# Antibody variants against an integron gene cassette protein

The antibody Fv in this series covered a mixed surface on an integron gene cassette protein from Rosistilla. Part of that surface consisted of strands bearing aromatic, aliphatic and basic side chains, and the rest of loops rich in polar residues, glycine and proline. All structures were modeled, and every statement about binding is a prediction drawn from those models, not a measurement.

Target sequence: MSNAQRLDEVRAFLQAWFSKSHPSNVWSATESILISDGHYCGRRFAFGPYTAIWFVEENQVKIFDPDGSVAVRQDCSELFGEEPTIEIRRAA

Starting design: VH: QVQLVQSGAEVKKPGASVKVSCKASGYTFTEPQINWVRQAPGQGLEWMGDIFIEWGITQYDKKFQGRVTMTRDTSISTAYMELSRLRSDDTAVYYCARRDSSSKYSYGFAVWGQGTTVTVSS VL: DIQMTQSPSFLSASVGDRVTITCRASQGIYNYLAWYQQKPEKAPKRLIYAASNLASGVPSRFSGSGSGTEFTLTISSLQPEDFATYYCQQLNAPPTTFGQGTKLEIK

Backbone model:
Amino acid sequence: MSNAQRLDEVRAFLQAWFSKSHPSNVWSATESILISDGHYCGRRFAFGPYTAIWFVEENQVKIFDPDGSVAVRQDCSELFGEEPTIEIRRAA
Amino acid sequence: QVQLVQSGAEVKKPGASVKVSCKASGYTFTEPQINWVRQAPGQGLEWMGDIFIEWGITQYDKKFQGRVTMTRDTSISTAYMELSRLRSDDTAVYYCARRDSSSKYSYGFAVWGQGTTVTVSS
Amino acid sequence: DIQMTQSPSFLSASVGDRVTITCRASQGIYNYLAWYQQKPEKAPKRLIYAASNLASGVPSRFSGSGSGTEFTLTISSLQPEDFATYYCQQLNAPPTTFGQGTKLEIK
């Protein structure tokens, strides 16, 4: 699965989750690339007051409640139907 | 009691940078965001950005993108906001603020720092 | 970005009056709105969250209502300590934005 296909799977997962958990709210995702300490770390999504983050190194998507606590932890290997990626290298 | 205590007032010249600190105390420093808000003299409140403390993940308002850097040092429960290439219209009180962790649906900023006055004058 | 417009920008009232401040969003924000009170040289204090929920420790004379695009903060019987500037804030979409403020003064 390509990185573009993985991103589309993350988008679909998040849209489905928010549509199910907040069926009365219609939010369009706002996306941004995440940089931490000069390194690409993943992608941030905003659905209304909620933040979701795809952490590339952890291979996990987290959905945060508006207070900043973690509501959902989703392993991307389960989401993609793949074995965990072991070839991703961390600069630090 | 949950508190956010900020660093003292700063006087800067145009073109300089300023770094404001925000120390959290009175609670377990866990997965909260720290937000930064400023207020120019006689003006309203302006959100600058936020940082998720545990991961150092940031989001900035487009107005400040490229001039603001938000960081943290979790070992001392402290968040930082640095604003570079200062202009006279950056003169403001800068606040750190956090959401209420007592309810998942409690929106807005329940706890505020005391504010840090930054004056930029030529 | 979602624009928040408060009205009035300035209000003069007497102790005991019922005061109403309105906040209008440029697009629907459901109930993701907070109200703040700010006194001179002090940090803002949150009064209302989720449009209508009273924050802990806030006197019951304060109330909030509305949804969608129009929201109201009401003080049922104005007290001397209520003279301050009031702000609304939308939290439906980043960037989170504030109204321009309503300054409430003694008549």
């Amino acid at each position: 699965m390509s990185n573009a296909q993985r991103l589309d799977e993350v988008r679909a997962f998040l849209q489905a989750w928010f549509s199910k958990s907040h069926p009365s709210n219609v939010w369009s995702a706002t996306e941004s690339i995440l940089i931490s300490d000069g390194h690409y770390c993943g992608r941030r999504f905003a659905f209304g007051p909620y933040t979701a983050i795809w952490f590339v190194e952890e291979n996990q998507v987290k959905i945060f409640d508006p207070d900043g606590s973690v509501a959902v932890r989703q392993d991307c290997s389960e989401l993609f139907g793949e074995e965990p990626t072991i070839e991703i290298r961390r600069a630090a | 009691q949950v508190q956010l205590v900020q660093s003292g007032a700063e006087v800067k010249k145009p073109g300089a940078s300023v770094k404001v600190s925000c120390k959290a105390s009175g609670y377990t420093f866990t997965e909260p965001q720290i937000n930064w808000v400023r207020q120019a003299p006689g003006q309203g409140l302006e959100w600058m950005g936020d940082i998720f403390i545990e991961w150092g993940i940031t989001q900035y308002d487009k107005k400040f993108q490229g001039r603001v850097t938000m960081t943290r040092d979790t070992s001392i429960s402290t968040a930082y906001m640095e604003l570079s290439r200062l202009r006279s219209d950056d003169t403001a009180v800068y606040y750190c603020a956090r959401r209420d962790s007592s309810s998942k649906y409690s929106y807005g900023f329940a706890v505020w720092g005391q504010g840090t006055t930054v004056t930029v004058s030529s | 970005d979602i624009q928040m417009t408060q009205s009035p920008s300035f209000l003069s009232a007497s102790v005991g009056d019922r005061v109403t401040i309105t906040c209008r969003a440029s697009q629907g924000i459901y109930n993701y709105l907070a109200w703040y009170q700010q006194k001179p040289e002090k940090a803002p204090k949150r009064l209302i969250y989720a449009a209508s929920n009273l924050a802990s420790g806030v006197p019951s004379r304060f109330s909030g209502s509305g949804s969608g695009t129009e929201f109201t903060l009401t003080i049922s019987s104005l007290q001397p300590e209520d003279f301050a500037t009031y702000y609304c804030q939308q939290l439906n979409a980043p960037p989170t934005t504030f109204g321009q403020g309503t300054k409430l003064e003694i008549k």

Residues are numbered sequentially along each chain, not by an antibody convention, and the binder's are marked heavy or light. At the start, heavy F52, W55 and I57 in CDR-H2 lay against the target's strands, while light Y30, Y32 and N92 met the loop holding target N25 and W27. Each trial was built on the running best and compared with it, beginning with this design.

Trial 1. Light N92S made a far poorer predicted binder. The asparagine, in CDR-L3, had formed a hydrogen bond with target W27. Serine is also polar but may have been too short to reach that partner. The variant could not be placed reliably on the target, so its contacts were unknown.

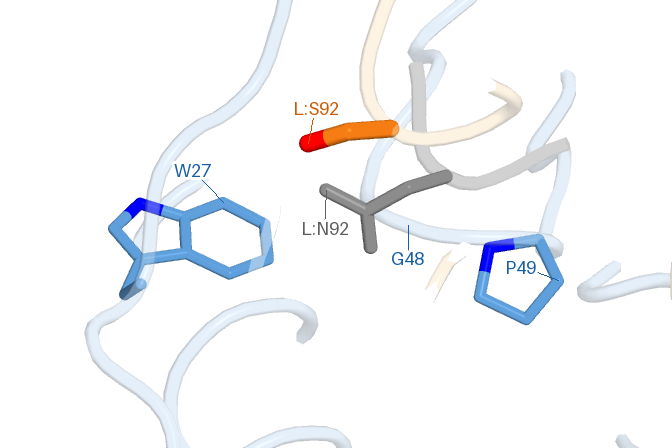
Light N92S, with the old side chain in gray, the new one in orange, and target W27, G48 and P49 in blue. These views use one predicted model apiece and draw its polar contacts as dashes; the text goes by what most predictions agree on, which may be fewer bonds.

Trial 2. With heavy D50I, predicted affinity decreased sharply. This CDR-H2 aspartate had made a salt bridge with target R44, and no dependable model of the complex emerged without it. Isoleucine removed the charge and added a branched, nonpolar group, either of which could have been responsible.

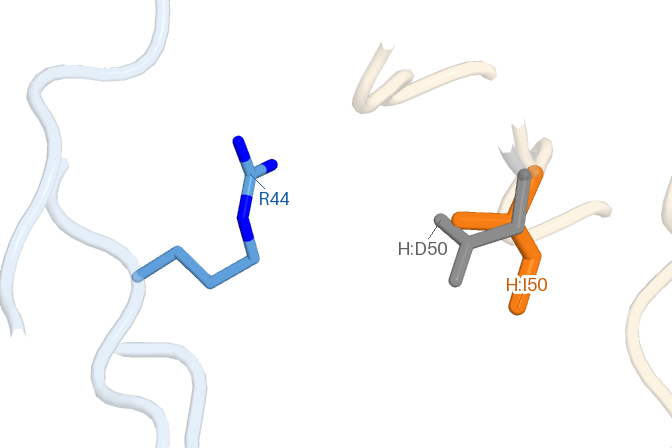
Heavy D50I beside target R44.

Trial 3. Light Y32T was expected to hurt binding badly. The CDR-L1 tyrosine had rested against target W27 and P49, whose rings make good partners for an aromatic side chain. The much smaller threonine probably could not span that space, although its placement was too uncertain to tell.

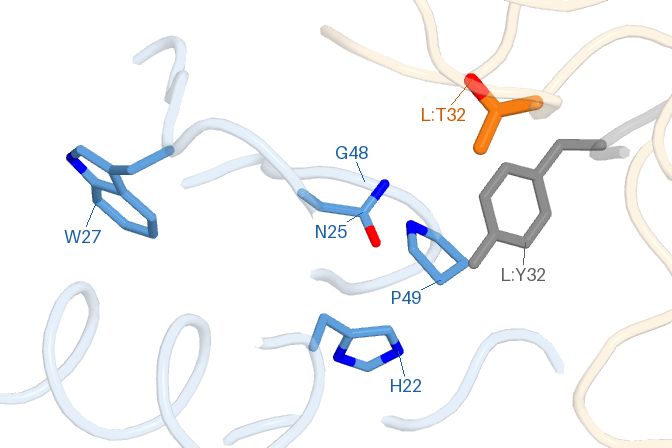
Light Y32T among target H22, N25, W27, G48 and P49.

Trial 4. Heavy P32L greatly increased predicted affinity and became the running best. Proline at this CDR-H1 position had only grazed target D67, whereas leucine settled against it. Nearby, heavy E31 gained a backbone-to-backbone hydrogen bond with target S69, and heavy Q33 met target G68. Proline restricts the backbone, so replacing it may have let the whole segment fit the target loop. The salt bridge between heavy D50 and target R44 disappeared, suggesting that this arrangement did not depend on it.

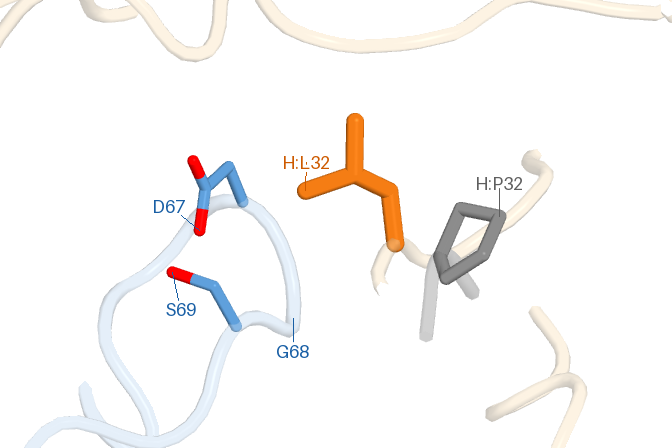
Heavy P32L next to target D67, G68 and S69.

Trial 5. Light N92S, now in a design carrying heavy L32, again caused a large decrease in predicted affinity. The asparagine had still been hydrogen bonded to target W27, and serine once more left the binding mode unresolved. The gain in the heavy chain apparently could not make up for this light-chain change.

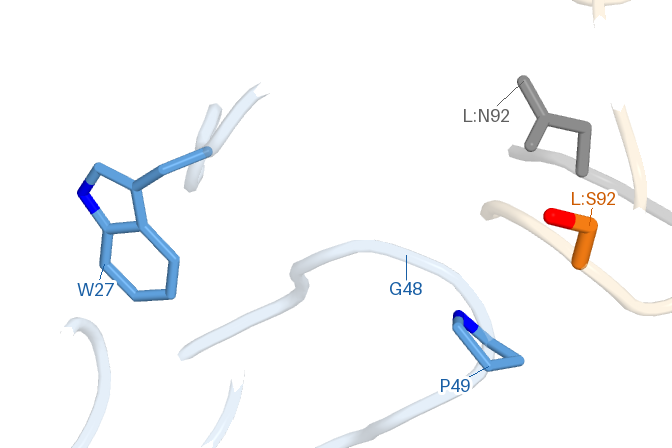
Light N92S with target W27, G48 and P49.

Trial 6. Heavy F52I gave a poorer predicted binder. The CDR-H2 phenylalanine had touched target T51, F64 and G68, but isoleucine kept only F64, and the backbone bond from heavy E31 to target S69 was lost. Isoleucine branches close to the backbone, a shape that may have fitted poorly between the target's strand and loop.

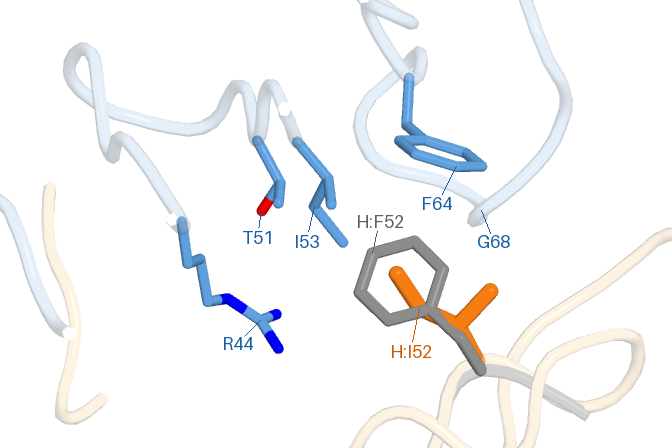
Heavy F52I amid target R44, T51, I53, F64 and G68.

Trial 7. Heavy R99W + light N92L was expected to hurt severely. In CDR-H3, tryptophan preserved the arginine's packing against target P66 and D67 but not its hydrogen bond to the P66 backbone. In CDR-L3, leucine exchanged the bond to target W27 for contact with target G48. Light Y32 also left target W27 and bonded to target N25, while heavy Q33 reached target D67. The lost hydrogen bonds were a plausible cause, but neither mutation could be blamed alone.

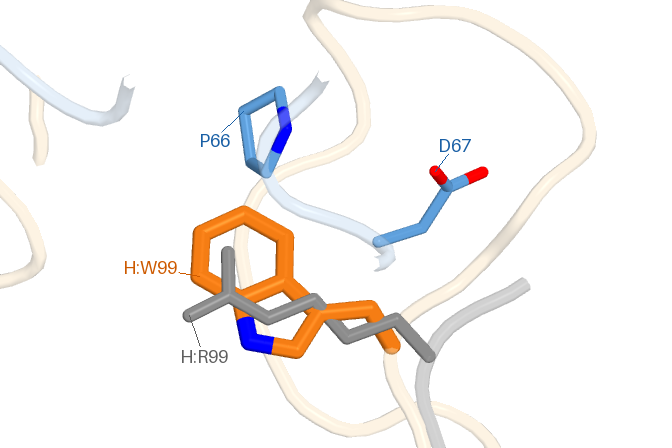
Heavy R99W beside target P66 and D67.

Trial 8. Predicted affinity decreased with heavy W55F. Both aromatic side chains lay against target F55, K62 and F64, so the contact partners did not explain the difference. The larger tryptophan ring may simply have covered this part of the strands more fully.

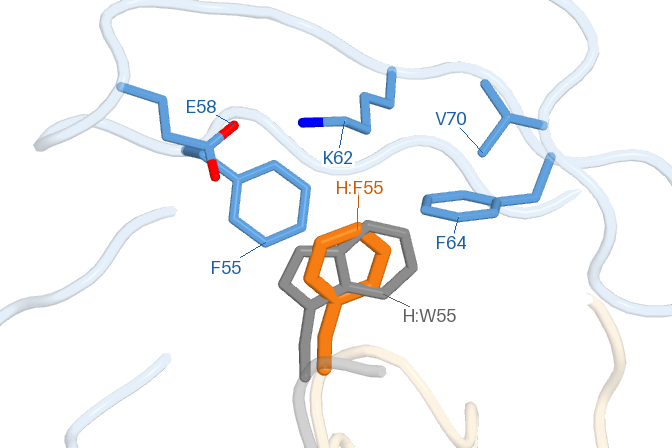
Heavy W55F with target F55, E58, K62, F64 and V70.

Trial 9. Heavy E31Q + heavy F52L produced a better predicted binder, and both mutations were carried forward. Glutamine kept the backbone bond to target S69 while removing a negative charge near an acidic loop. Leucine gave up target T51 but held F64 and G68, and heavy Q33 gained contact with target D67. Reduced repulsion might have helped, as might the fit of leucine, which retained the G68 contact that isoleucine had lost. Their contributions were not separated.

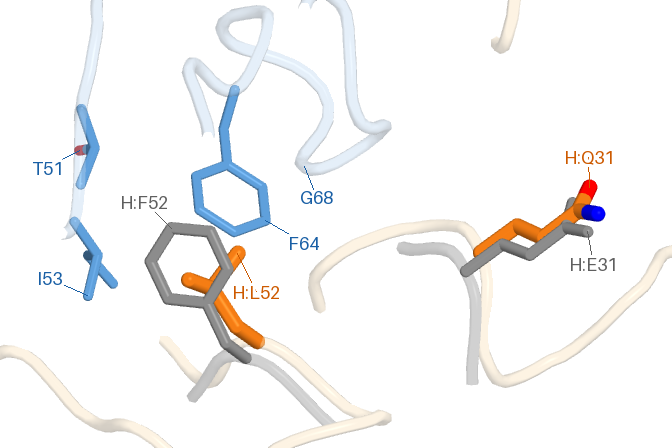
Heavy E31Q + heavy F52L, shown with target T51, I53, F64 and G68.

Trial 10. Heavy S103K left predicted affinity about the same and was not kept. The CDR-H3 serine had scarcely reached target D65, while lysine lay against it and formed a salt bridge. However, heavy Q31 lost its backbone bond to target S69. The two effects may have cancelled, and salt bridges often yield little because both charges must shed water to pair.

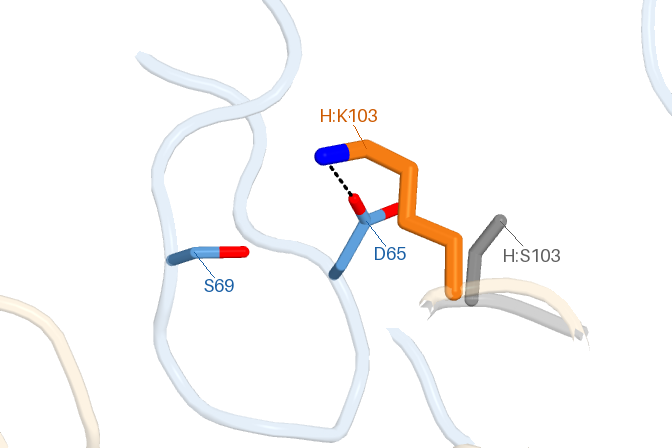
Heavy S103K near target D65 and S69.

Trial 11. Heavy S106P was expected to help, and it joined the running best. Serine had made only glancing contact with target P66, whereas proline nestled against both target P49 and P66. Its ring offered nonpolar surface to these two prolines and may also have steadied CDR-H3 in a suitable shape.

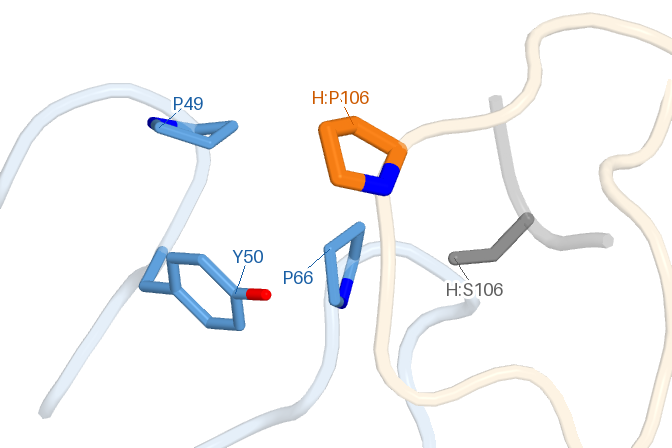
Heavy S106P with target P49, Y50 and P66, the old binder superimposed on the new pose.

Trial 12. Heavy I57Y decreased predicted affinity steeply. The CDR-H2 isoleucine had fitted against a hydrophobic cluster of target L34, I53 and F55. Tyrosine kept I53 and reached F64 but lost the other two. Heavy W55 also parted from target F55, and heavy Y105 from target H22, suggesting that the longer ring displaced the binder beyond the mutated site.

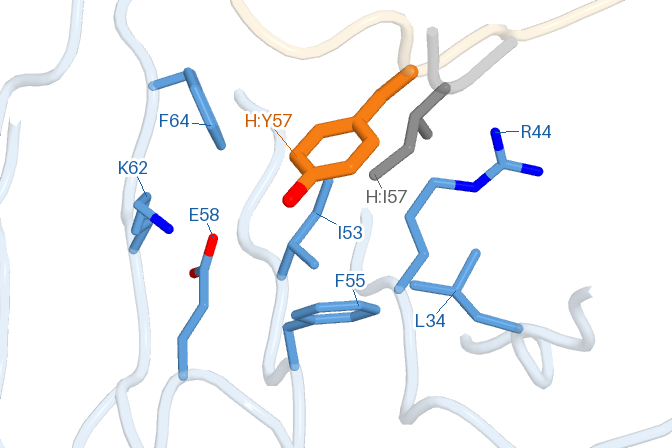
Heavy I57Y among target residues including L34, I53, F55 and F64.

Trial 13. Heavy S103R yielded a poorer predicted binder. Where serine had just brushed target D65 and D67, arginine made a salt bridge with D65 and hydrogen bonds to target S69 and the V70 backbone. Meanwhile, the backbone bond from heavy S102 to target D67 vanished, as did the contact of heavy Y105 with target H22. As with lysine, accommodating a long side chain here seemed to cost interactions elsewhere.

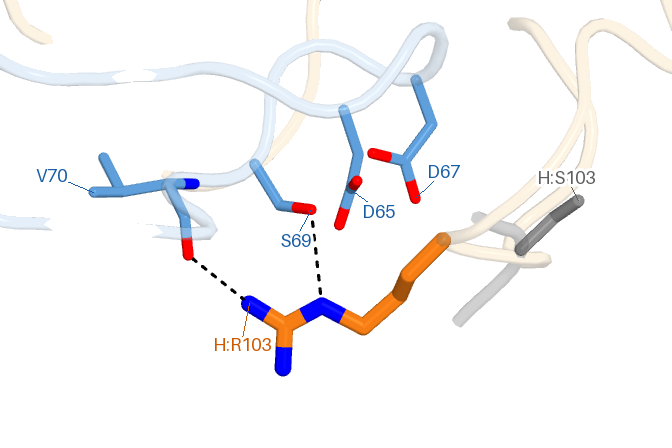
Heavy S103R alongside target D65, D67, S69 and V70.

Trial 14. For heavy T58Q + light Y30S, predicted affinity fell far below that of the running best. Heavy T58 had bonded through its backbone to target R44, while light Y30 had leaned on target N25 and bonded to the V26 backbone. Serine lacks tyrosine's ring and reach, and glutamine could have shifted CDR-H2. With paired mutations and no trustworthy structure, the cause stayed open.

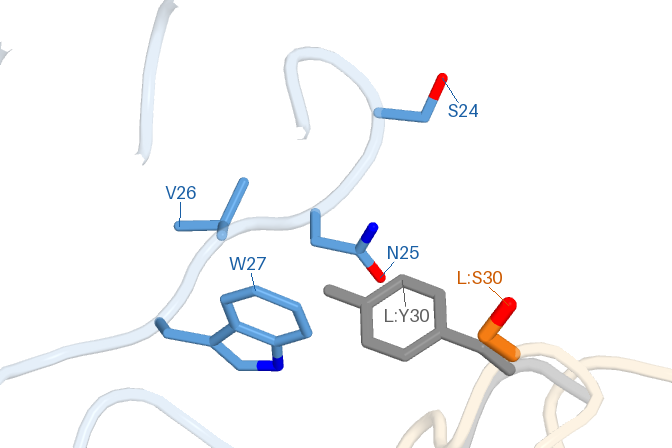
Light Y30S by target S24, N25, V26 and W27.

Trial 15. Heavy R99Y + heavy K104E made a much poorer predicted binder. The arginine had contacted target P66 and D67 and bonded to the P66 backbone. The lysine had lain against target D65, with its own backbone bonded to target Y50. The variant's position on the target was uncertain, but removing positive charges and adding a negative one beside an acidic loop was probably unfavorable. Each mutation's share was unknown.

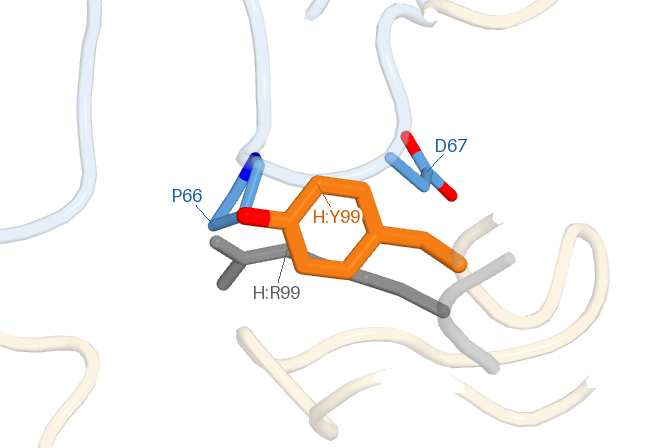
Heavy R99Y with target P66 and D67.

Trial 16. Heavy D100I was expected to hurt a great deal. Both aspartate and isoleucine made only marginal contact with target D67, and the only other change was a gained contact between light Y32 and target P49. These contacts did not account for the result. Perhaps the aspartate supported the shape of CDR-H3 from within the antibody.

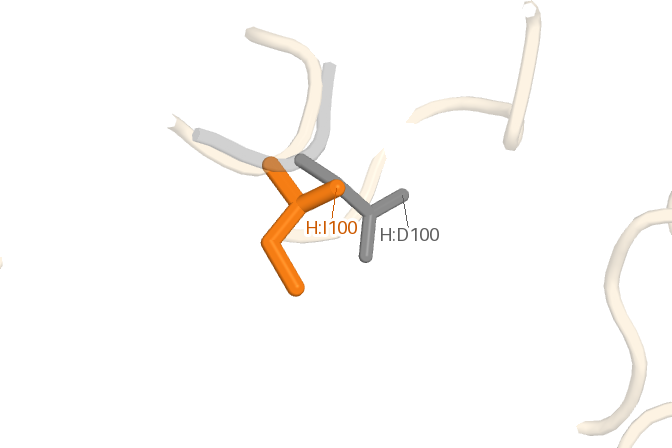
Heavy D100I, with no target residue near enough to be drawn.

Trial 17. Heavy L32Y brought a large decrease in predicted affinity. Tyrosine met target D67 as leucine had, and light Y32 gained contact with target P49. Yet CDR-H3 lost the backbone bonds from heavy S102 to target D67 and from heavy K104 to target Y50, along with the contact between heavy Y105 and target H22. The bulkier ring may have pushed that neighboring loop out of position.

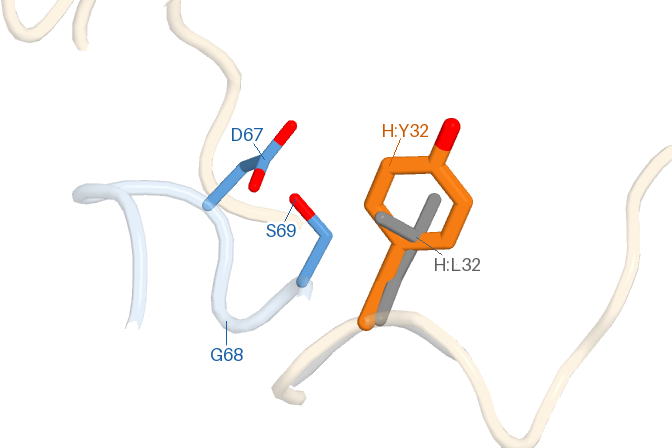
Heavy L32Y beside target D67, G68 and S69.

The best design overall came from trial 11 and carried heavy E31Q + P32L + F52L + S106P, with the light chain unchanged. It was a far better predicted binder than the start, and its interface was modeled with confidence.

Final design: VH: QVQLVQSGAEVKKPGASVKVSCKASGYTFTQLQINWVRQAPGQGLEWMGDILIEWGITQYDKKFQGRVTMTRDTSISTAYMELSRLRSDDTAVYYCARRDSSSKYPYGFAVWGQGTTVTVSS VL: DIQMTQSPSFLSASVGDRVTITCRASQGIYNYLAWYQQKPEKAPKRLIYAASNLASGVPSRFSGSGSGTEFTLTISSLQPEDFATYYCQQLNAPPTTFGQGTKLEIK

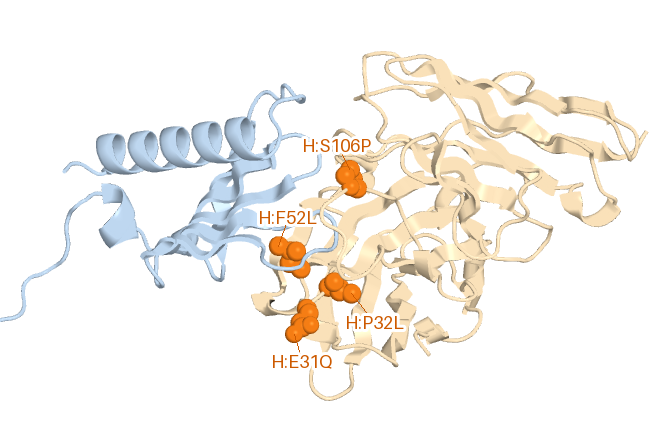
The whole final complex, with the target in pale blue, the binder in pale orange and the side chains that differ from the start as orange spheres.

On the target's strands, the predictions favored hydrophobic side chains of well-matched shape: tryptophan at heavy 55 over target F55, K62, F64 and V70, and isoleucine at heavy 57 against target L34, I53 and F55. Leucine at heavy 52 was favored when paired with glutamine at heavy 31.

Along the target loop from D65 to S69, they favored leucine at heavy 32 against D67 and proline at heavy 106 against P66 and the nearby P49. Heavy R99 and K104 offered positive charge and hydrogen bonds, although each was changed only in a double mutation. Around target N25 and W27, the preference was for asparagine at light 92 and tyrosine at light 32, with less direct support for tyrosine at light 30.

The predictions argued against tyrosine at heavy 32 or 57, isoleucine at heavy 52 or in place of heavy D50 or D100, and smaller side chains at heavy 55, light 32 or light 92. Long basic residues at heavy 103 brought no predicted benefit despite their salt bridges. Overall, the models favored close packing that left the surrounding backbone hydrogen bonds intact.